Interviewer: The target is the outer-membrane lipoprotein LolB from Gammaproteobacteria: MRRLNGWRLKRALAAMVALLLAACAPMQVKQHAGTASDESAQQAREAALSARTRWSLAAHIGVSNERDSGSGELDWQQDGSAYTFTVRAPVTGKTWKLSGNDGHAKLEGVESQTIEGDDAERLLRERVGWDVPLAALRAWVLGLRAPGATAHVNYDESGLPAKIEQSGWSVEYRDWYTDRNPPLPRRVFATRGSTRVKMAIESFDIAP

The starting design is an 80-residue minibinder: QRRRAFFFFFRSRRVRYNFLQEFRRLLRRRRRGEGMTDEEFRNRAEDLLELYSDHFDDFGDIYDRVRNGDYDYLFDFLRR

This is the structural model for those sequences.
Amino acid sequence: MRRLNGWRLKRALAAMVALLLAACAPMQVKQHAGTASDESAQQAREAALSARTRWSLAAHIGVSNERDSGSGELDWQQDGSAYTFTVRAPVTGKTWKLSGNDGHAKLEGVESQTIEGDDAERLLRERVGWDVPLAALRAWVLGLRAPGATAHVNYDESGLPAKIEQSGWSVEYRDWYTDRNPPLPRRVFATRGSTRVKMAIESFDIAP
Amino acid sequence: QRRRAFFFFFRSRRVRYNFLQEFRRLLRRRRRGEGMTDEEFRNRAEDLLELYSDHFDDFGDIYDRVRNGDYDYLFDFLRR
Repeated sequence: MRRLNGWRLKRALAAMVALLLAACAPMQVKQHAGTASDESAQQAREAALSARTRWSLAAHIGVSNERDSGSGELDWQQDGSAYTFTVRAPVTGKTWKLSGNDGHAKLEGVESQTIEGDDAERLLRERVGWDVPLAALRAWVLGLRAPGATAHVNYDESGLPAKIEQSGWSVEYRDWYTDRNPPLPRRVFATRGSTRVKMAIESFDIAP
Repeated sequence: QRRRAFFFFFRSRRVRYNFLQEFRRLLRRRRRGEGMTDEEFRNRAEDLLELYSDHFDDFGDIYDRVRNGDYDYLFDFLRR
């Protein structure tokens, strides 16, 4: 009878654990605390992008918390303070749209009647069950710090944000579109506690 | 009671079903020649996996199998 070598079994288990950790690690971006040069480049990037108030993106979006999760195909258009945030469920094909501007929001396609209010995030939370920090996400999807709160930024090897920590959120940038200048985020994963907002951006267009 | 039109997913079973359906739709788009290159398909499949990554016990193995084109394993795994 061949007996298992405990030393080799422990090595096999350690290798298996290392493989699992390595599998998780490939989805993370190496990052470092910012230098003065990193911060200066980010401020320049923020200045350039902040002036661009008209843009659109198409993405797969996933939103979850401890109790529930949902996903959809997102079409988001921004024009100054005006926006349209349209989500189509991939399985049912059902569509809802949130639109509005400074302090006014309209939600269509969730209930038989249009719902209006002054707080877009509350409408999403209460009527869709999505806890999305829409005001801050507007900045984060561009790779910008949101206004009005202190933020901490870690940078990738290219000097782009790898992570922004702000307002209790951790916003990770897993990939970028670098074929444009300034570069734009491709994968944006925002978390706070058990709440997750994940976007895989399929197209991103900014007006000059 | 009608607050959450898109929040009809509960925990692992329904989430896994929805992932499987989204992945099957993606695979059908590739097979029908809807302008999707192999690289584009792989990128979108990886994005979909990352969106659902909190709901998989063995995410790393699933990820590697999708990158290698082993979709039969993925479908069998998700049915368990």

What does the site look like?

Designer: It lies mostly on LolB's β-strands. Target residues H60, I61, F189, M199 and A200 offer packing surface, as do M27, P90 and V91 in its loops, while its R174, R186, R187, R196 and K198 supply positive charge. Every structure here is predicted, and every binding outcome is computed from those models rather than measured.

Interviewer: What does L51→I do in the binder's second helix?

Designer: L51 has no assignable contacts, because the starting design has no reliable placement. The replacement is predicted to strengthen binding, and this candidate becomes the working design. I51 rests against target H60, I61, K198 and M199, where its branching near the backbone may fit better.

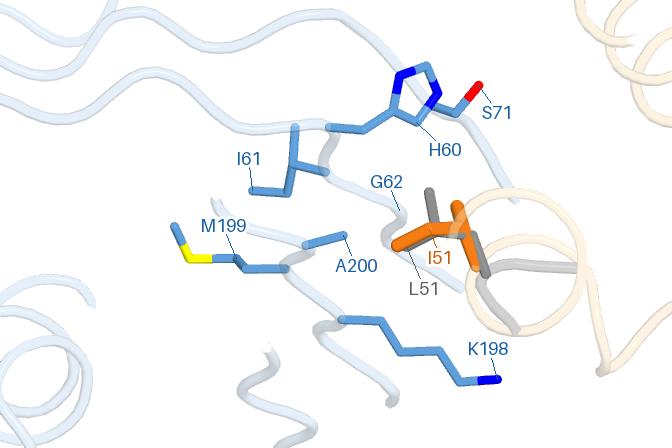
L51→I, with the old side chain gray, the new one orange and target residues, including H60, I61, K198 and M199, blue. Here and below, any dashes link polar atoms that lie close in one sampled model; some don't hold up in repeat predictions, and the text doesn't count them.

Interviewer: And E22→L + E46→L?

Designer: In the binder's first helix, E22 hydrogen-bonds to target H60 and touches P90; in its second, E46 forms a salt bridge with target R187. Predicted binding strengthens, so both are kept. The pose shifts, with L22 against target H60 and P90 and L46 lacking a steady partner. Binder L48 gains target H60, and I51 gains A200. Added nonpolar packing may explain it, though neither replacement is isolated.

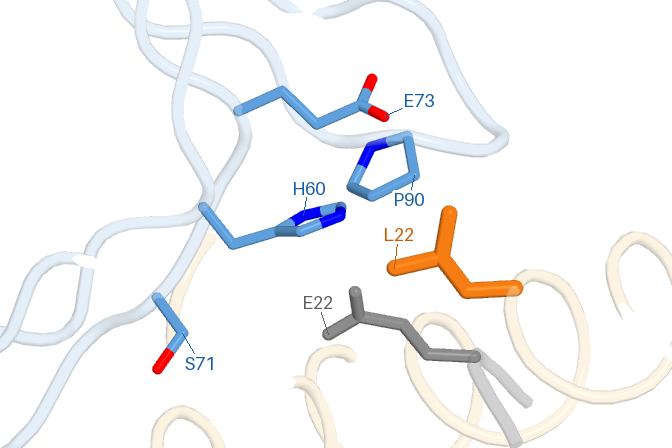
E22→L beside target H60, S71, E73 and P90.

Interviewer: What about L22→R?

Designer: L22 lies against target H60 and P90. Arginine is predicted to weaken binding greatly, so leucine stays. No dependable pose remains, suggesting that a long, positive side chain suits this patch poorly.

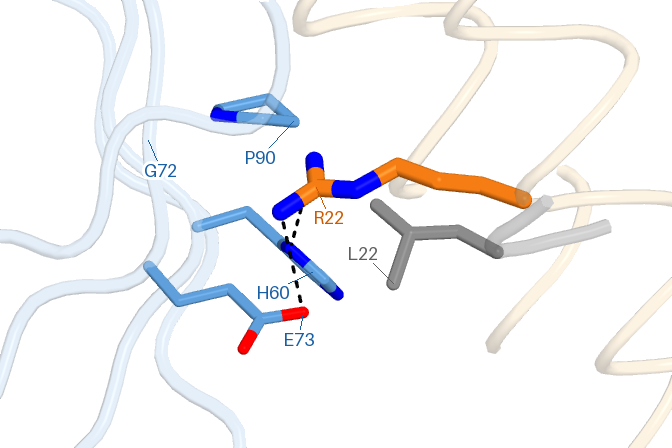
L22→R beside target H60, E73 and P90.

Interviewer: How does F6→Y + Y17→H + R25→K + D47→R fare?

Designer: Binder F6 has no steady contact, Y17 touches target V91, R25 grazes target E73 and P90, and D47 pairs with target R186 and R187 while touching A200. Modelled binding is much weaker, and the candidate, which cannot be placed reliably, is dropped. Putting arginine opposite two arginines is a plausible cause, but the other replacements may contribute.

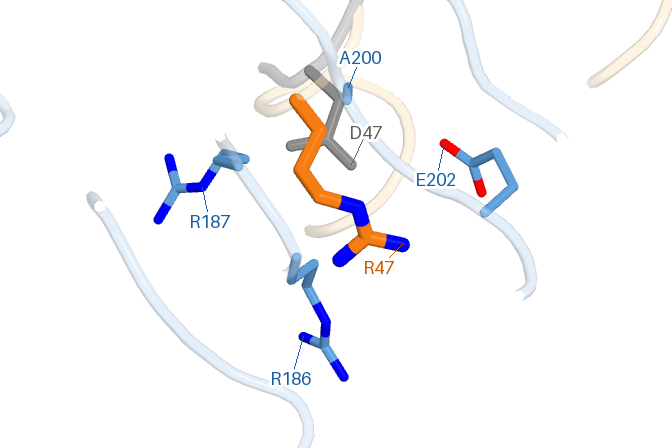
D47→R beside target R186, R187, A200 and E202.

Interviewer: What happens with N18→D?

Designer: N18, in the first helix, touches target P90. Aspartate is predicted to strengthen binding and joins the working design. It keeps P90 and adds target V91, a small change that doesn't clearly explain the benefit of a charge.

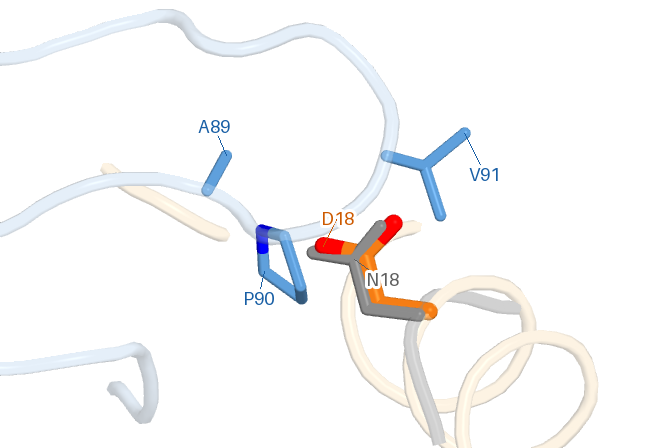
N18→D beside target A89, P90 and V91.

Interviewer: And R4→E + Y52→F?

Designer: R4, in the binder's opening loop, brushes target R125, and Y52, in the second helix, lies against target S71. The pair is predicted to weaken binding and is discarded. E4 has no steady partner, while F52 keeps S71. The shifted pose gains helix contacts, but binder F8 and R11 lose target D68, and F10 loses target A89. Those losses may outweigh the gains.

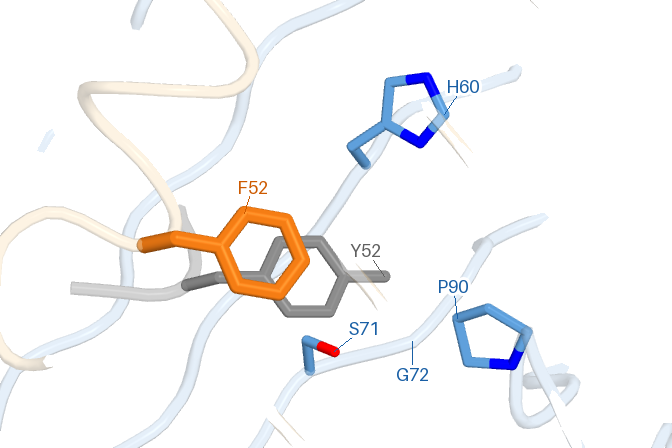
Y52→F beside target H60, S71 and P90.

Interviewer: What comes of I51→D + D54→L?

Designer: I51 sits among target H60, I61, K198, M199 and A200, with a backbone hydrogen bond to S71. D54, in the following loop, pairs with target R196 and K198 and hydrogen-bonds to S64. Predicted binding weakens sharply, so neither is kept. D51 forms a salt bridge with target R187, and L54 contacts target G62, F189, R196 and K198. The likely costs are a charge in a packed position and the loss of D54's salt bridges.

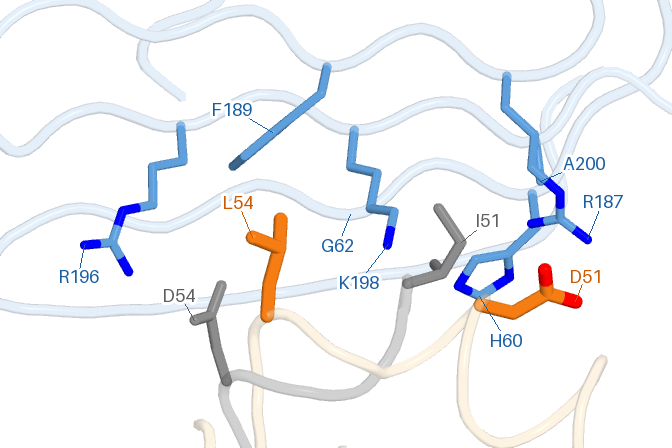
I51→D + D54→L among target H60, R187, F189, R196 and K198.

Interviewer: How about F9→T + Y52→F?

Designer: Loop residue F9 has no steady contact, and Y52 touches target S71. This candidate is predicted to weaken binding greatly and is set aside. T9 grazes target S69 and G70, and F52 keeps S71. The opening loop loses target D68 and A89, and binder R25 nears the like charge of target R88; either change could hurt.

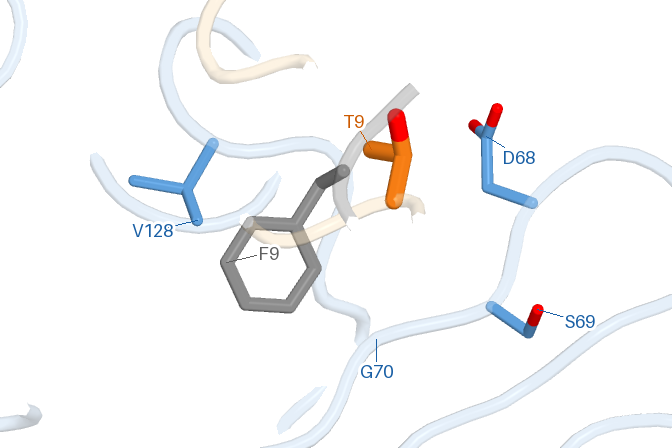
F9→T near target D68, S69, G70 and V128, with the old binder laid onto the new pose.

Interviewer: What does S53→E do?

Designer: S53, just past the second helix, hydrogen-bonds to target K198. Binding is expected to weaken, so serine stays. E53 makes a salt bridge with K198, but the pose shifts, stripping contacts from binder F10, R11 and R14 and bringing R25 near target R88. The new pairing apparently doesn't cover those costs.

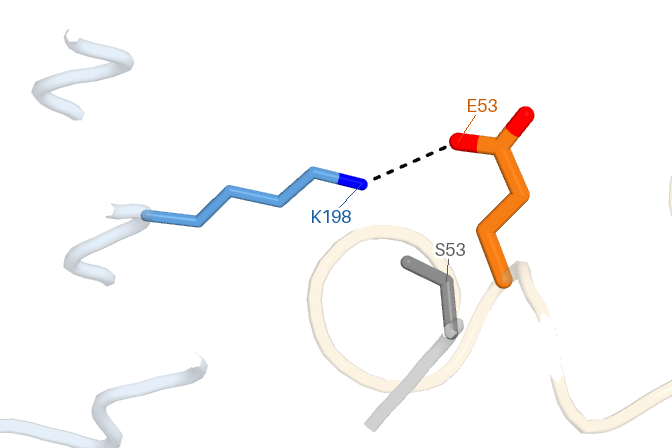
S53→E beside target K198.

Interviewer: And I51→L?

Designer: I51 contacts target H60, I61, K198, M199 and A200, plus S71 through a backbone hydrogen bond. Restoring leucine is predicted to weaken binding severely, so isoleucine remains. L51 loses A200 and S71, and several binder loop contacts disappear. Shape seems to matter here as well as hydrophobicity.

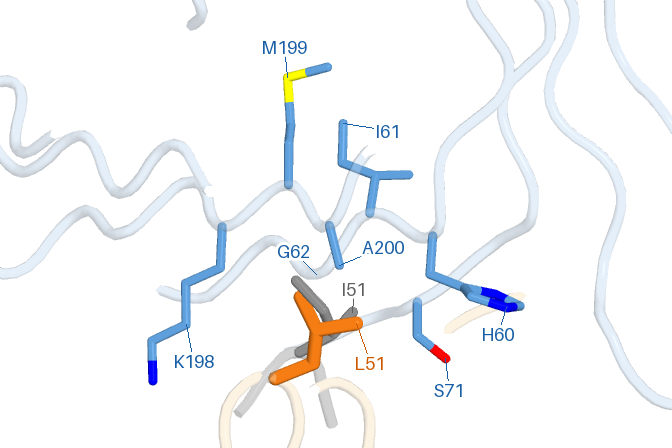
I51→L among target H60, I61, K198, M199 and A200.

Interviewer: What about F10→N + R25→K + D47→S + E50→L?

Designer: F10 touches target R88 and A89, and R25 hydrogen-bonds to the backbone of target P90. D47 pairs with target R186, and E50 with target R174 and R187. Computed binding weakens, and the working design stands. The binder sits differently, with S47 hydrogen-bonded to target H60, L50 against target H60, I61, F189 and K198, and N10 and K25 scarcely engaged. Losing the acidic anchors may allow that move.

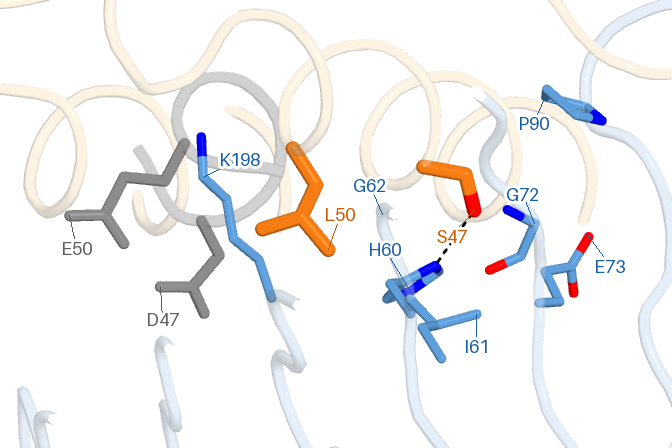
E50→L + D47→S near target H60, I61, G72, P90 and K198.

Interviewer: How does E50→S + Y52→F turn out?

Designer: Besides its salt bridges, E50 contacts target F189 and K198, while Y52 touches target S71. Together the replacements are predicted to strengthen binding, and both carry forward. S50 rests on F189 and F52 on S71. In the shifted pose, binder F10 and D18 hydrogen-bond to target S69 and S71 respectively, though some other contacts go. Since F52 also appears in weaker candidates, the smaller S50 may be what helps, but it is never tested alone.

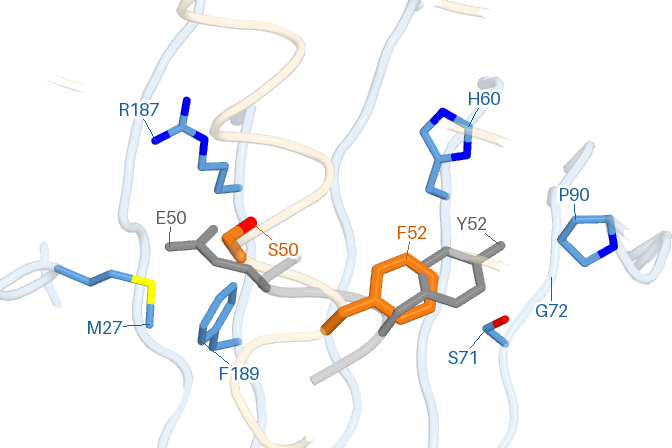
E50→S + Y52→F near target M27, H60, S71, R187 and F189.

Interviewer: And F56→L + I62→F?

Designer: Neither F56, in a binder loop, nor I62, in the third helix, steadily touches LolB. Predicted binding is far weaker, so both are left as they were. The new residues also lack steady contacts, yet the opening loop loses target S69, R127 and W130. Altered packing within the binder could be responsible.

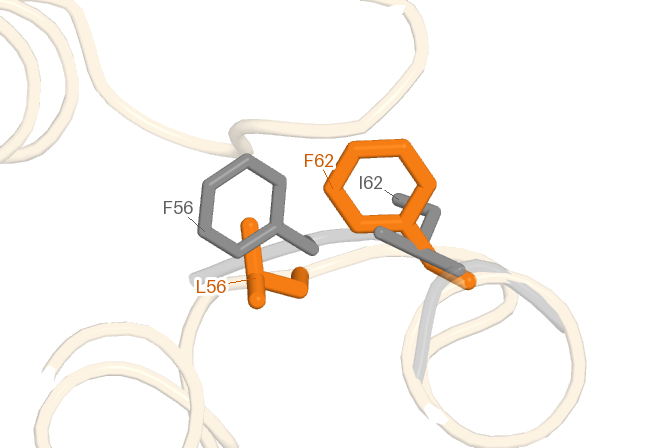
F56→L + I62→F, with no target residue close enough to draw.

Interviewer: What does L22→A do?

Designer: L22 now contacts target H60, E73 and P90. Alanine is predicted to weaken binding and isn't adopted. It only skims H60, probably being too short to fill the space.

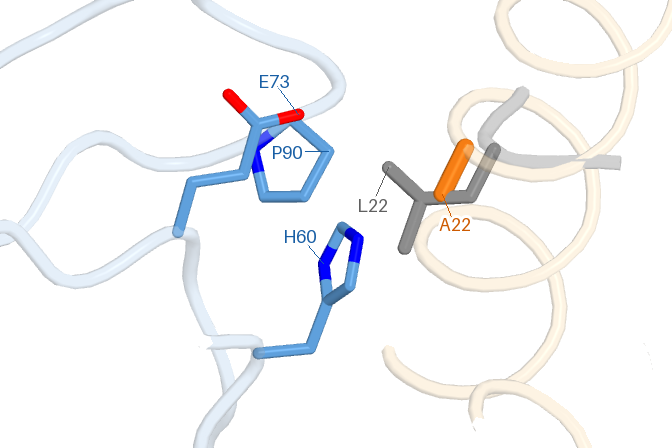
L22→A beside target H60, E73 and P90.

Interviewer: How about S50→M + I51→S?

Designer: S50 touches target F189, and I51 touches target H60, K198, M199 and A200. The prediction is much weaker binding with no trustworthy pose, so neither is retained. Losing isoleucine's packing is a likely reason, though methionine may also crowd the site.

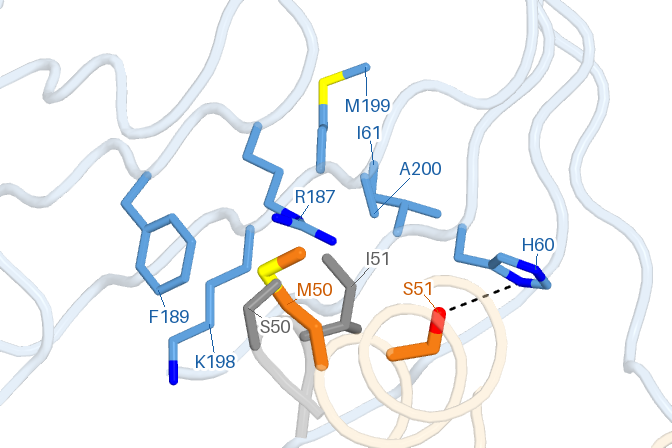
S50→M + I51→S among target H60, F189, K198, M199 and A200.

Interviewer: And D47→L?

Designer: D47 pairs with target R186 and R187 and touches A200. Predicted binding is essentially unchanged, and aspartate stays. L47 lies along both arginines and target A200 and E202, so packing may compensate for the lost salt bridges.

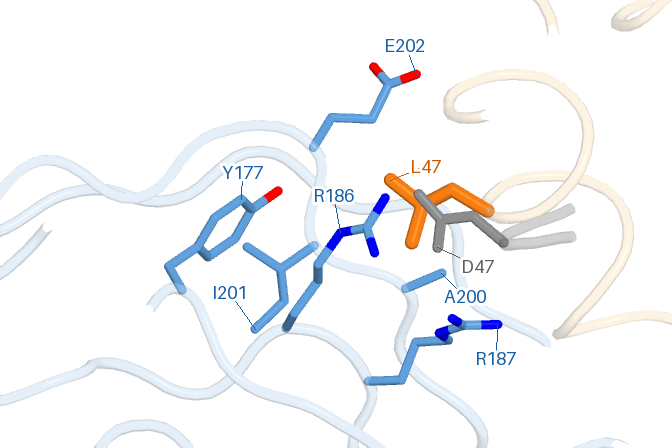
D47→L beside target R186, R187, A200 and E202.

Interviewer: What happens with F9→T + F10→P + N43→Q + S53→E?

Designer: F9 now touches target S69, G70 and V128 through W130. F10 and N43 make backbone hydrogen bonds with target S69 and R187 respectively, and S53 hydrogen-bonds to target K198. The combination is predicted to strengthen binding and becomes the working design. T9 and P10 have no steady contacts, and Q43 grazes target R186 and R187. E53 pairs with target R174 and K198 and touches M27, while binder R25 gains contacts with target E73, A89 and P90. S53→E alone weakens predicted binding earlier, so the shifted pose may suit glutamate better, but no single replacement can take the credit.

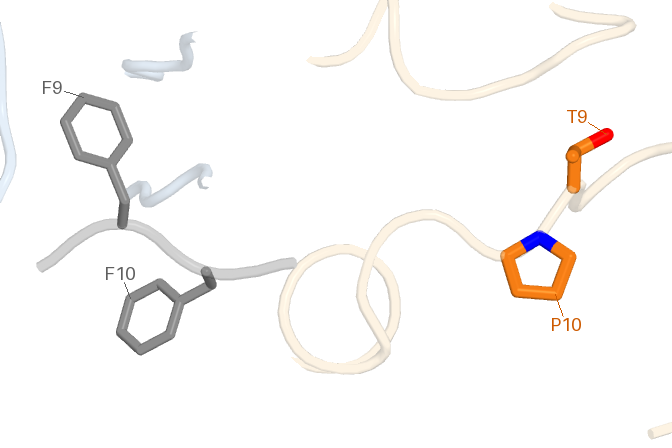
F9→T + F10→P, with the old binder laid onto the new pose and no target residue close enough to draw.

Interviewer: Which design comes out best overall?

Designer: That one, with a confidently modelled interface and far stronger predicted binding than the start. It carries F9→T + F10→P + N18→D + E22→L + N43→Q + E46→L + E50→S + L51→I + Y52→F + S53→E.

Its sequence is: QRRRAFFFTPRSRRVRYDFLQLFRRLLRRRRRGEGMTDEEFRQRALDLLSIFEDHFDDFGDIYDRVRNGDYDYLFDFLRR

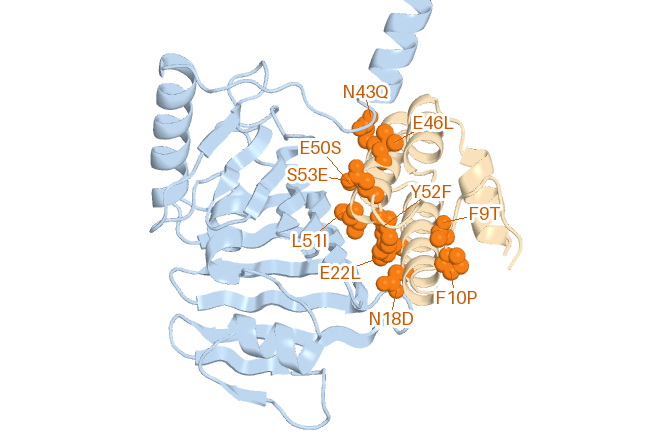
The final complex, with the target pale blue, the binder pale orange and side chains that differ from the start as orange spheres.

Interviewer: So what does this target want from a binder?

Designer: The predictions favor well-fitted nonpolar side chains at the center: isoleucine at binder position 51, against target H60, I61 and K198 through A200, and leucine at 22, against target H60 and P90. Around them they favor acids facing LolB's basic residues, with binder D54 at target R196 and K198 and, in the right setting, E53 at target R174 and K198. Binder position 47 accepts aspartate or leucine beside target R186 and R187, and a small serine at 50 works alongside F52. Binder D18 and R25 add polar contacts with target S71 and E73, while binder F59 and Y63 cover target M27.

The predictions disfavor leucine at binder position 51 and arginine or alanine at 22. From combined replacements, they also caution against a polar residue at 51, a positive charge at 47, and disturbing F56 and I62. Each new contact needs judging within the whole pose, because even an added salt bridge can accompany weaker predicted binding.